Student: The target is PII uridylyl-transferase from Cyanophyceae, with this sequence: MNELYLNHPTFGLLYSLCQVDENQALFTTLYAQRLFFRVYFRPPDNSGDPAAMEELVFDPISRNEARQLIEEQMRLLRRAARQDELEQLQLIYKQTFS

The starting minibinder is: GEESFKSALLEEFRENGAEDKGEDFLSRYRDSFSKFFESLEKKGLSEDSKEYKIELSLHLLMQMALYASKHDDDKVEEVIIKFYRKHLRSQ

Folding the sequences together gives this model.
């Protein structure tokens, strides 16, 4: 999942905050009070229907759970010595939770 | 309607040991919820309809986010998200 933006059918445009793992990412809203979503792909049910190929699951999470997810990703980037990515995520963290 | 929604939401708060927080949330946003439910009545939406649940989900979670921005209290968010998952999410 590498999308910077997604449309939620109820909550509108969501912006990516970070990748959590290969199939999950953290998204948020920007215009109103912040809502946080864990977004992941659910494998299709083997129907073969092209219209149902991309099933996104939007799971709302609390502000503190979102903070913890980003903090975990910062720890992983630091351990992997991926400094430029870490600095970018640190800016996102400050802008989102300050 | 409005009273059945409020009763169900307060029951969720009670089950999570937080009834006082649920009462505070509903009291602070009483006028907002009242106007919201009047709007739904004017639209004639059935309580069983998907559109009703979508509108209620939007309003409830936006009031939750507003409350969370003004109060450093994660418990209210936790309970409202549980209620949403149990009663309003159409999955």
């Amino acid at each position: 999942m590498n999308e910077l933006y997604l449309n939620h059918p109820t909550f509108g445009l969501l912006y990516s905050l970070c990748q959590v793992d290969e199939n999950q990412a953290l998204f948020t809203t920007l215009y109103a009070q912040r809502l946080f979503f864990r977004v992941y792909f659910r494998p299709p049910d083997n129907s073969g229907d092209p219209a149902a190929m991309e099933e996104l699951v939007f799971d709302p999470i609390s502000r503190n759970e979102a903070r913890q997810l980003i903090e975990e990703q910062m720890r992983l980037l630091r351990r992997a010595a991926r400094q430029d990515e870490l600095e970018q995520l640190q800016l996102i963290y400050k802008q989102t939770f300050s | 309607g409005e009273e059945s929604f409020k009763s169900a939401l307060l029951e969720e708060f009670r089950e999570n040991g937080a009834e006082d927080k649920g009462e505070d949330f509903l009291s602070r946003y009483r006028d907002s919820f009242s106007k919201f439910f009047e709007s739904l009545e004017k639209k004639g939406l059935s309580e069983d309809s998907k559109e009703y649940k979508i509108e209620l989900s939007l309003h409830l979670l936006m009031q939750m986010a507003l409350y969370a921005s003004k109060h450093d209290d994660d418990k209210v968010e936790e309970v409202i998200i549980k209620f949403y998952r149990k009663h309003l999410r159409s999955q």

Tutor: All structures and effects on binding discussed here come from computed models of the complex, not from measurements.

Student: Binder Ala65, in helix 3, rests against target Gln33 and Leu35. Where does the A65L variant land relative to the starting design?

Tutor: On par in the prediction, so it is not kept. Leu65 meets target Arg34 instead, and the pose shifts. Contacts gained elsewhere may offset those lost, such as binder Leu66 against target Gln33.

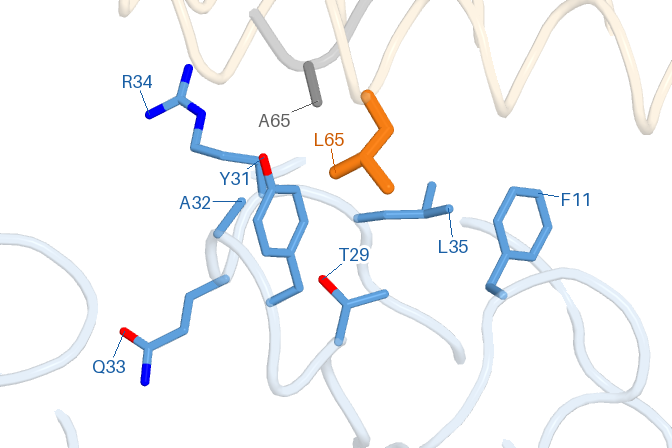
A65L near target Gln33, Arg34 and Leu35, with the old side chain gray, the new one orange and target residues blue. Only one of the repeated predictions is pictured each time, with dashes for its possible hydrogen bonds; the text counts only contacts that most of the models share.

Student: Binder Ser69, also in helix 3, has no steady target contact. Is the interaction likely to be reinforced by S69E?

Tutor: Yes, it is predicted to be, and this becomes the working design. Glu69 lies against target Ala32, perhaps thanks to its longer reach. Among other shifts, binder Arg85 switches its salt bridge from target Asp59 to Glu65, so the benefit may not be purely local.

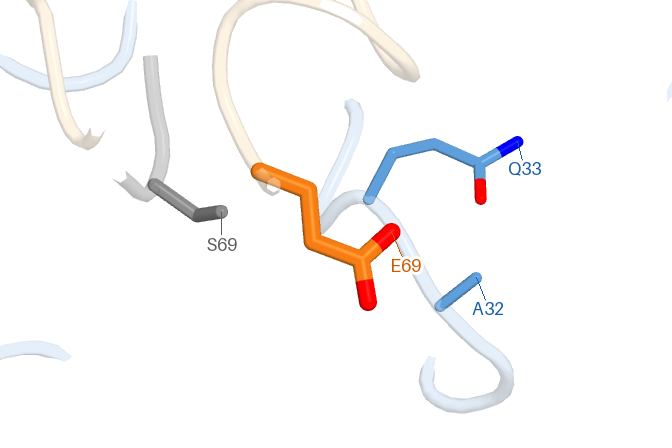
S69E beside target Ala32 and Gln33.

Student: Binder Leu58, in helix 3, contacts target Thr10 and Phe11, while binder Glu69 contacts target Ala32. Would a variant with L58Y and E69T lose grip?

Tutor: No, its predicted grip stays about the same, and neither is kept. Tyr58 adds target His8 to the old contacts, while Thr69 only grazes target Ala32, Gln33 and Arg34. A gain and a loss may cancel, but they cannot be separated here.

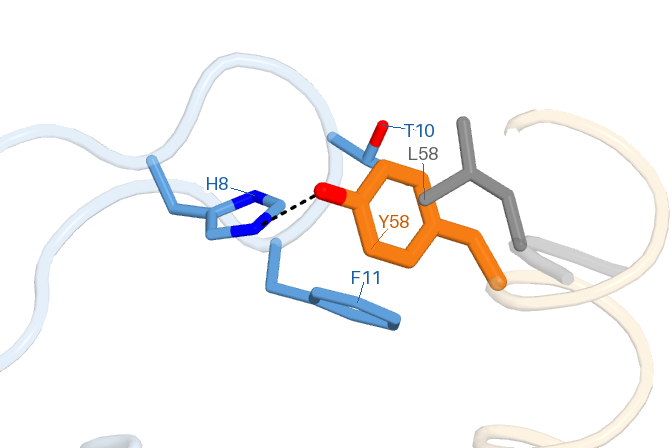
L58Y with target His8, Thr10 and Phe11.

Student: Binder Ala65 still sits against target Gln33 and Leu35. Where does A65Y land relative to the working design?

Tutor: Below it, with no reliably predicted pose. The aromatic ring is probably too bulky for this spot, so alanine stays.

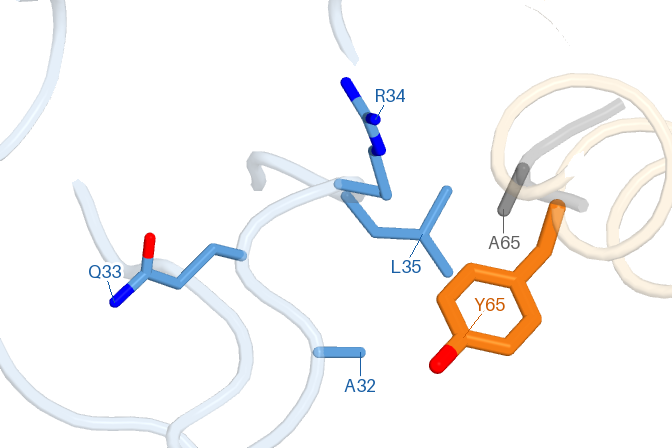
A65Y with target Ala32, Gln33, Arg34 and Leu35.

Student: Binder Glu77, in helix 4, contacts target Ser62 and Arg63, hydrogen bonding to the latter's backbone. Is E77R likely to reinforce the interaction?

Tutor: No, it is predicted to undermine it severely, and Glu77 stays. The binder cannot be placed with confidence. Arginine's side chain cannot accept a hydrogen bond as a carboxylate does, and its positive charge may repel target Arg63.

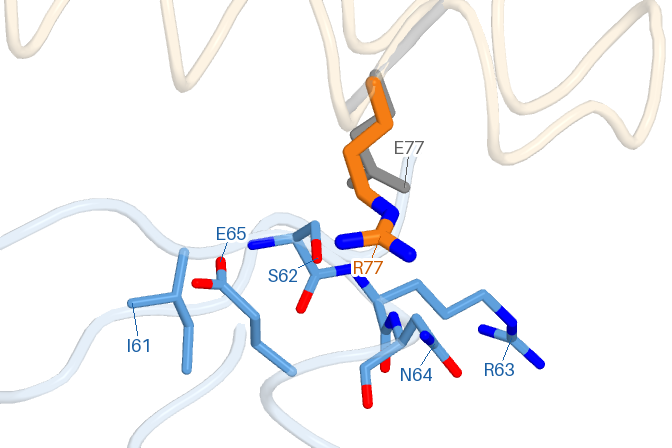
E77R laid onto the earlier design's pose, near target Ser62, Arg63 and Asn64.

Student: Binder Arg89, in a loop, forms a salt bridge with target Asp59. If the R89H variant were made, would it lose grip?

Tutor: Yes, its predicted grip loosens greatly, and no dependable pose emerges. Histidine is shorter and mostly uncharged at neutral pH, so it probably cannot maintain the bridge. Arg89 stays.

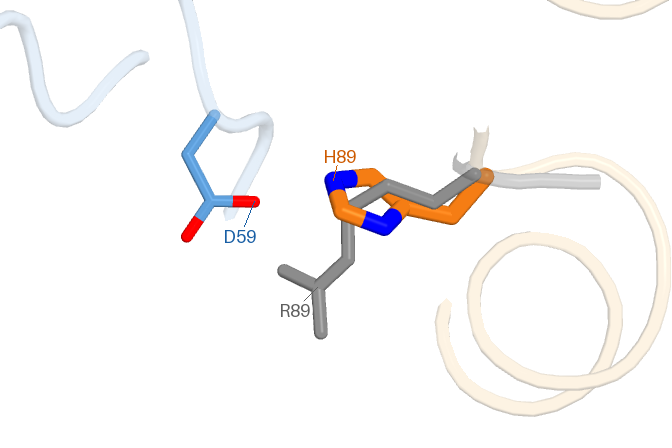
R89H with target Asp59.

Student: With Glu69 in the binder, where does A65L land, replacing the alanine against target Gln33 and Leu35?

Tutor: Below the working design in this prediction, so it is dropped. Leu65 again moves to target Arg34. Despite some new contacts elsewhere, binder Arg85 loses its hydrogen bond to the backbone of target Pro60. The cost of extra bulk here seems to depend on the surrounding sequence.

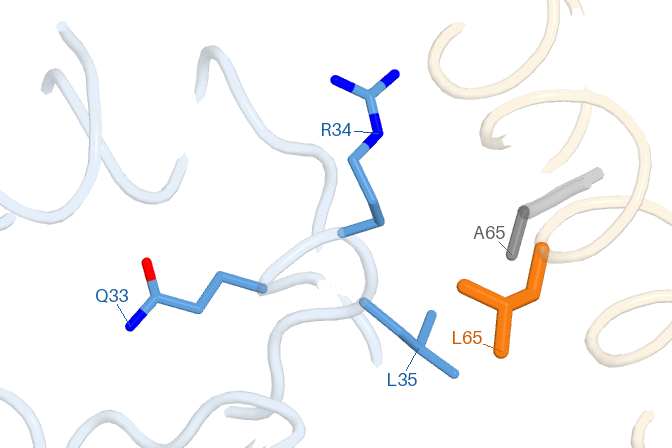
A65L with target Gln33, Arg34 and Leu35.

Student: In helix 4, binder Asp74 lightly touches target Arg63 and Arg67, and binder Ile81 rests on target Pro60 and Ile61. Are D74Y and I81N together likely to reinforce the interaction?

Tutor: No, the modelled interaction is badly undermined, its pose is uncertain, and both are discarded. One removes a negative charge near arginines and the other makes a hydrophobic contact polar. Either could be responsible.

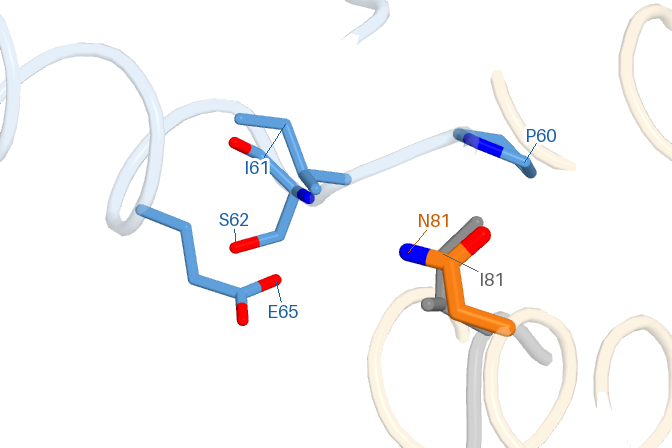
I81N with target Pro60, Ile61, Ser62 and Glu65.

Student: Binder Gln63, in helix 3, makes no lasting contact with the target. Would Q63I loosen the grip?

Tutor: No, the expected grip is about the same, and Gln63 stays. Ile63 does not engage the target either, which probably explains the result, although some contacts shift elsewhere.

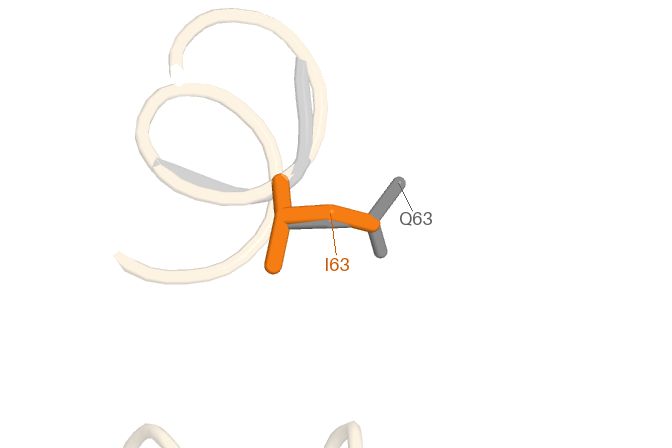
Q63I, with no target residue close enough to draw.

Student: Where does A65G land, removing the binder's methyl group next to target Gln33 and Leu35?

Tutor: Far above the working design in the prediction, and it is carried forward. Gly65 only brushes target Gln33, Arg34 and Leu35, but the backbone of binder Met62 gains a hydrogen bond to target Gln33, and binder Ile81 reaches target Ser62. Glycine usually costs helix stability, yet here it may let the helix sit closer, which fits leucine and tyrosine bringing no benefit.

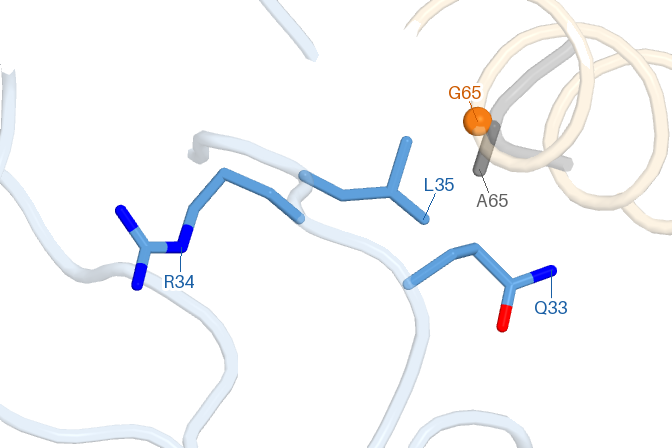
A65G with target Gln33, Arg34 and Leu35.

Student: Binder Leu58 contacts target Thr10 and Phe11, and binder Asp74 now forms a salt bridge with target Arg67. Is the interaction likely to be reinforced by L58F with D74K?

Tutor: No, it is predicted to be much weaker, so neither is kept. Phe58 retains the same partners, but Lys74 loses the bridge and just skims target Asn64. Binder Met62 also loses its hydrogen bond. Charge reversal near target Arg67 is a plausible cause, though the pair does not isolate it.

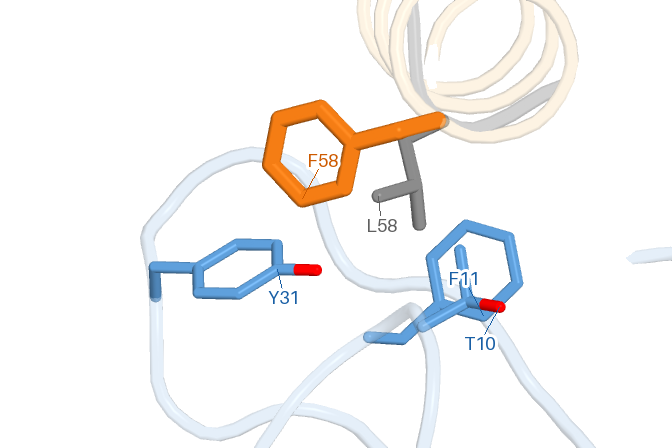
L58F with target Thr10, Phe11 and Tyr31, the old binder laid onto the new pose.

Student: Binder Ile81 lies against target Pro60, Ile61 and Ser62. Would a variant with I81N alone lose grip?

Tutor: Yes, its computed grip loosens sharply, with no trustworthy pose, so Ile81 stays. This patch appears to need a hydrophobic partner, and I81N could have been enough to sink the earlier pair with D74Y.

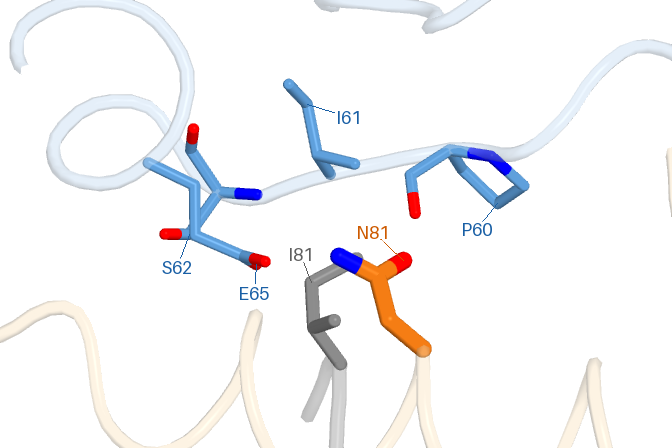
I81N beside target Pro60, Ile61, Ser62 and Glu65.

Student: Binder Arg89 bridges to target Asp59 but also sits near the like charge of target Arg38. Where does R89A land?

Tutor: Far below the working design in the prediction, so arginine remains. Ala89 has no steady contact, and binder Met62 and Glu69 lose interactions with target Gln33. The salt bridge seems to outweigh any repulsion.

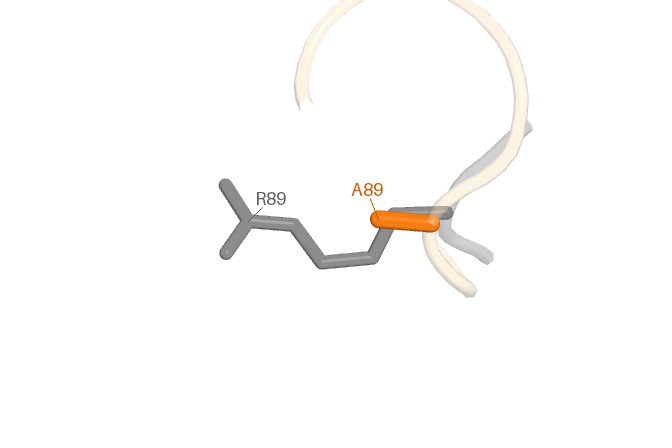
R89A, the old binder laid onto the new pose, with no target residue close enough to draw.

Student: Binder Ser90, in a loop, just grazes target Arg42. Is S90D likely to reinforce the interaction?

Tutor: No, predicted binding is left much as it is, and Ser90 stays. Asp90 finds no stable partner, perhaps because the chain end is too mobile to hold a salt bridge.

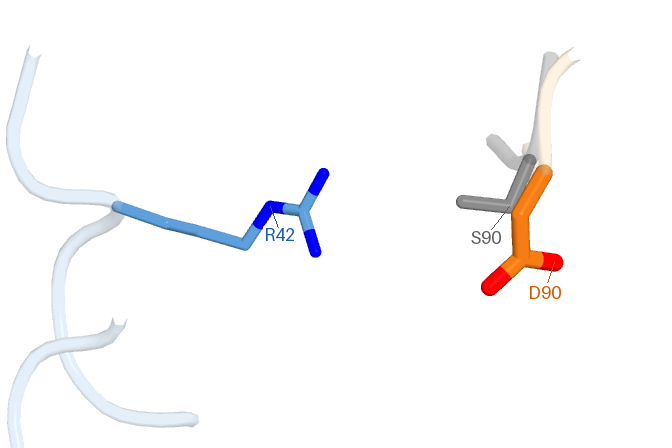
S90D with target Arg42.

Student: Binder Glu78, in helix 4, has only a glancing contact with target Ser62. If E78S were made, would it lose grip?

Tutor: Yes, the predicted grip loosens greatly, so Glu78 stays. Ser78 makes no steady contact, but the contacts do not explain so large a drop. Serine's lower helix propensity or the lost charge might contribute.

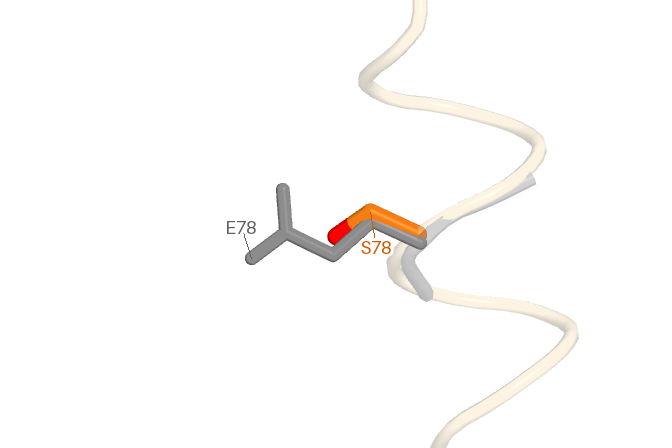
E78S, the old binder laid onto the new pose, with no target residue close enough to draw.

Student: Binder Leu58 rests on target Thr10 and Phe11, while binder Glu77 now only brushes target Arg34, Ser62 and Arg63. Where does L58D with E77D land?

Tutor: Above the working design in the prediction, and both are carried forward. Asp58 keeps the old contacts and adds a hydrogen bond to target Thr10. Asp77 settles against target Ser62 and hydrogen bonds to the backbone of target Arg63, while binder Leu61 gains target Phe11. Short carboxylates may suit both polar sites, but neither substitution can take the credit alone.

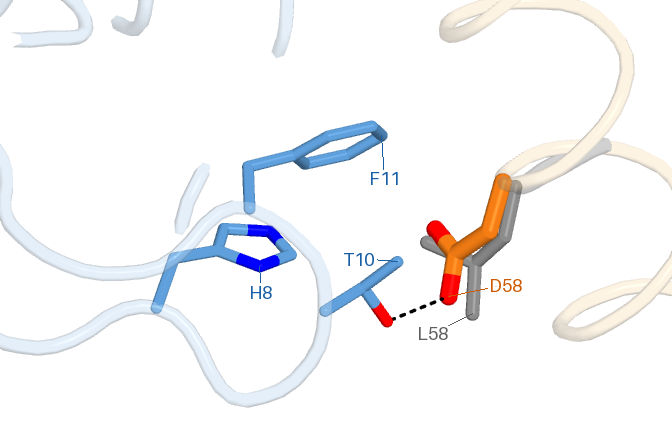
L58D with target His8, Thr10 and Phe11.

Student: Binder Asp74 pairs with target Arg67. Is D74E likely to reinforce the interaction?

Tutor: No, the modelled interaction is essentially unchanged, and Asp74 stays. Glu74 makes the same salt bridge, suggesting that charge matters more than length here.

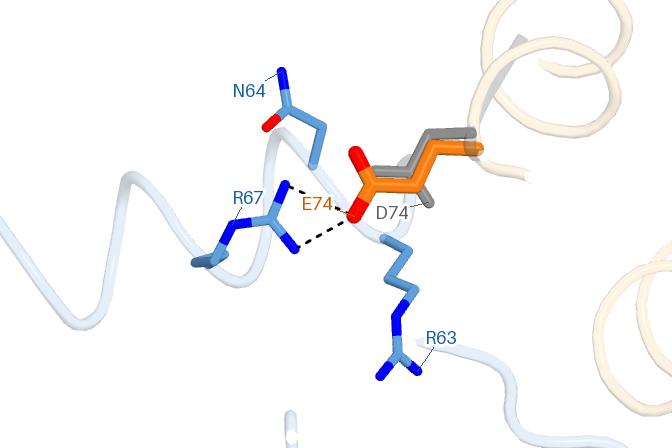
D74E with target Arg63, Asn64 and Arg67.

Student: Binder Asp74 has that bridge, and binder Asp77 engages target Ser62 and the Arg63 backbone. Would D74F with D77N lose grip?

Tutor: Yes, its predicted grip loosens, and neither is kept. Phe74 leans on target Arg63, giving up the bridge, while Asn77 preserves the aspartate's contacts. Binder Met62 and Glu69 lose interactions with target Gln33. Removing negative charge near the target's arginines may be the cost, at either position or both.

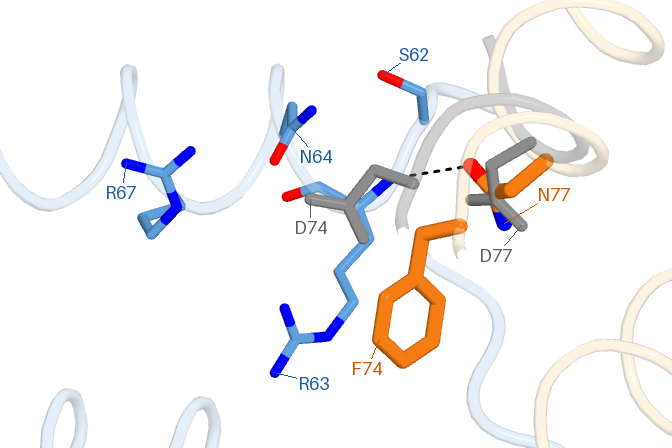
D77N and D74F with target Ser62, Arg63, Asn64 and Arg67.

Student: Where does D77S land, replacing the binder aspartate that meets target Ser62 and the Arg63 backbone?

Tutor: Below the working design in the prediction, so Asp77 stays. Ser77 hardly reaches target Ser62, and the hydrogen bond is gone, probably because serine is too short.

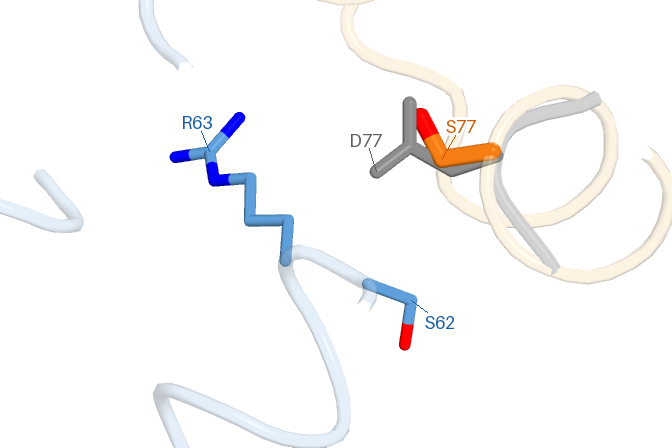
D77S with target Ser62 and Arg63.

Student: Which design is best overall?

Tutor: The one carrying L58D, A65G, S69E and E77D, predicted to bind far better than the start, with a confidently modelled interface: GEESFKSALLEEFRENGAEDKGEDFLSRYRDSFSKFFESLEKKGLSEDSKEYKIELSDHLLMQMGLYAEKHDDDKVDEVIIKFYRKHLRSQ

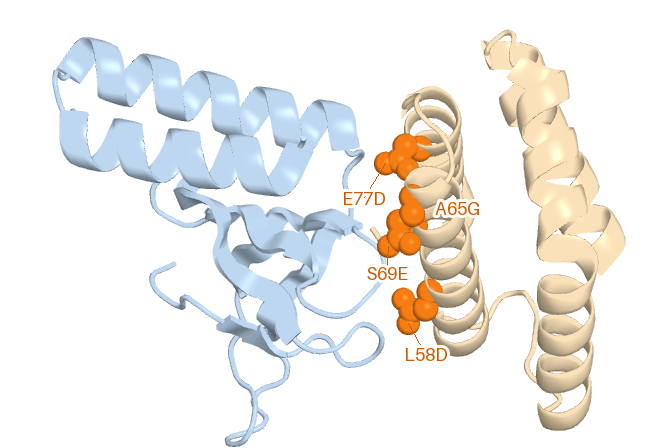
The final complex, with the target pale blue, the binder pale orange and side chains that differ from the start as orange spheres.

Student: What does this target want from a binder?

Tutor: Along binder helix 3, the predictions favor glycine at 65, facing target Gln33 to Leu35. Around it, hydrophobic binder Leu61 and Met62 cover target Phe11, while binder Leu66, Glu69 and the Met62 backbone engage target Gln33. Binder Asp58 hydrogen bonds to target Thr10, though its benefit is seen only together with Asp77.

Along helix 4 and the following loop, they favor hydrophobic binder Ile81, joined by Tyr84, on target Pro60, with complementary charges on either side. That means either acid at binder 74 for target Arg67, aspartate at binder 77 for target Ser62 and the Arg63 backbone, and arginine at binder 89 for target Asp59. Binder Arg85 also bridges to target Glu65, and binder Glu78 is worth keeping, although its role is unclear.

In the binder, the predictions disfavor bulk at 65, arginine or serine at 77, serine at 78, polar asparagine at 81 and loss of arginine at 89. Removing the acid at 74 also looks risky, but that evidence comes only from paired substitutions.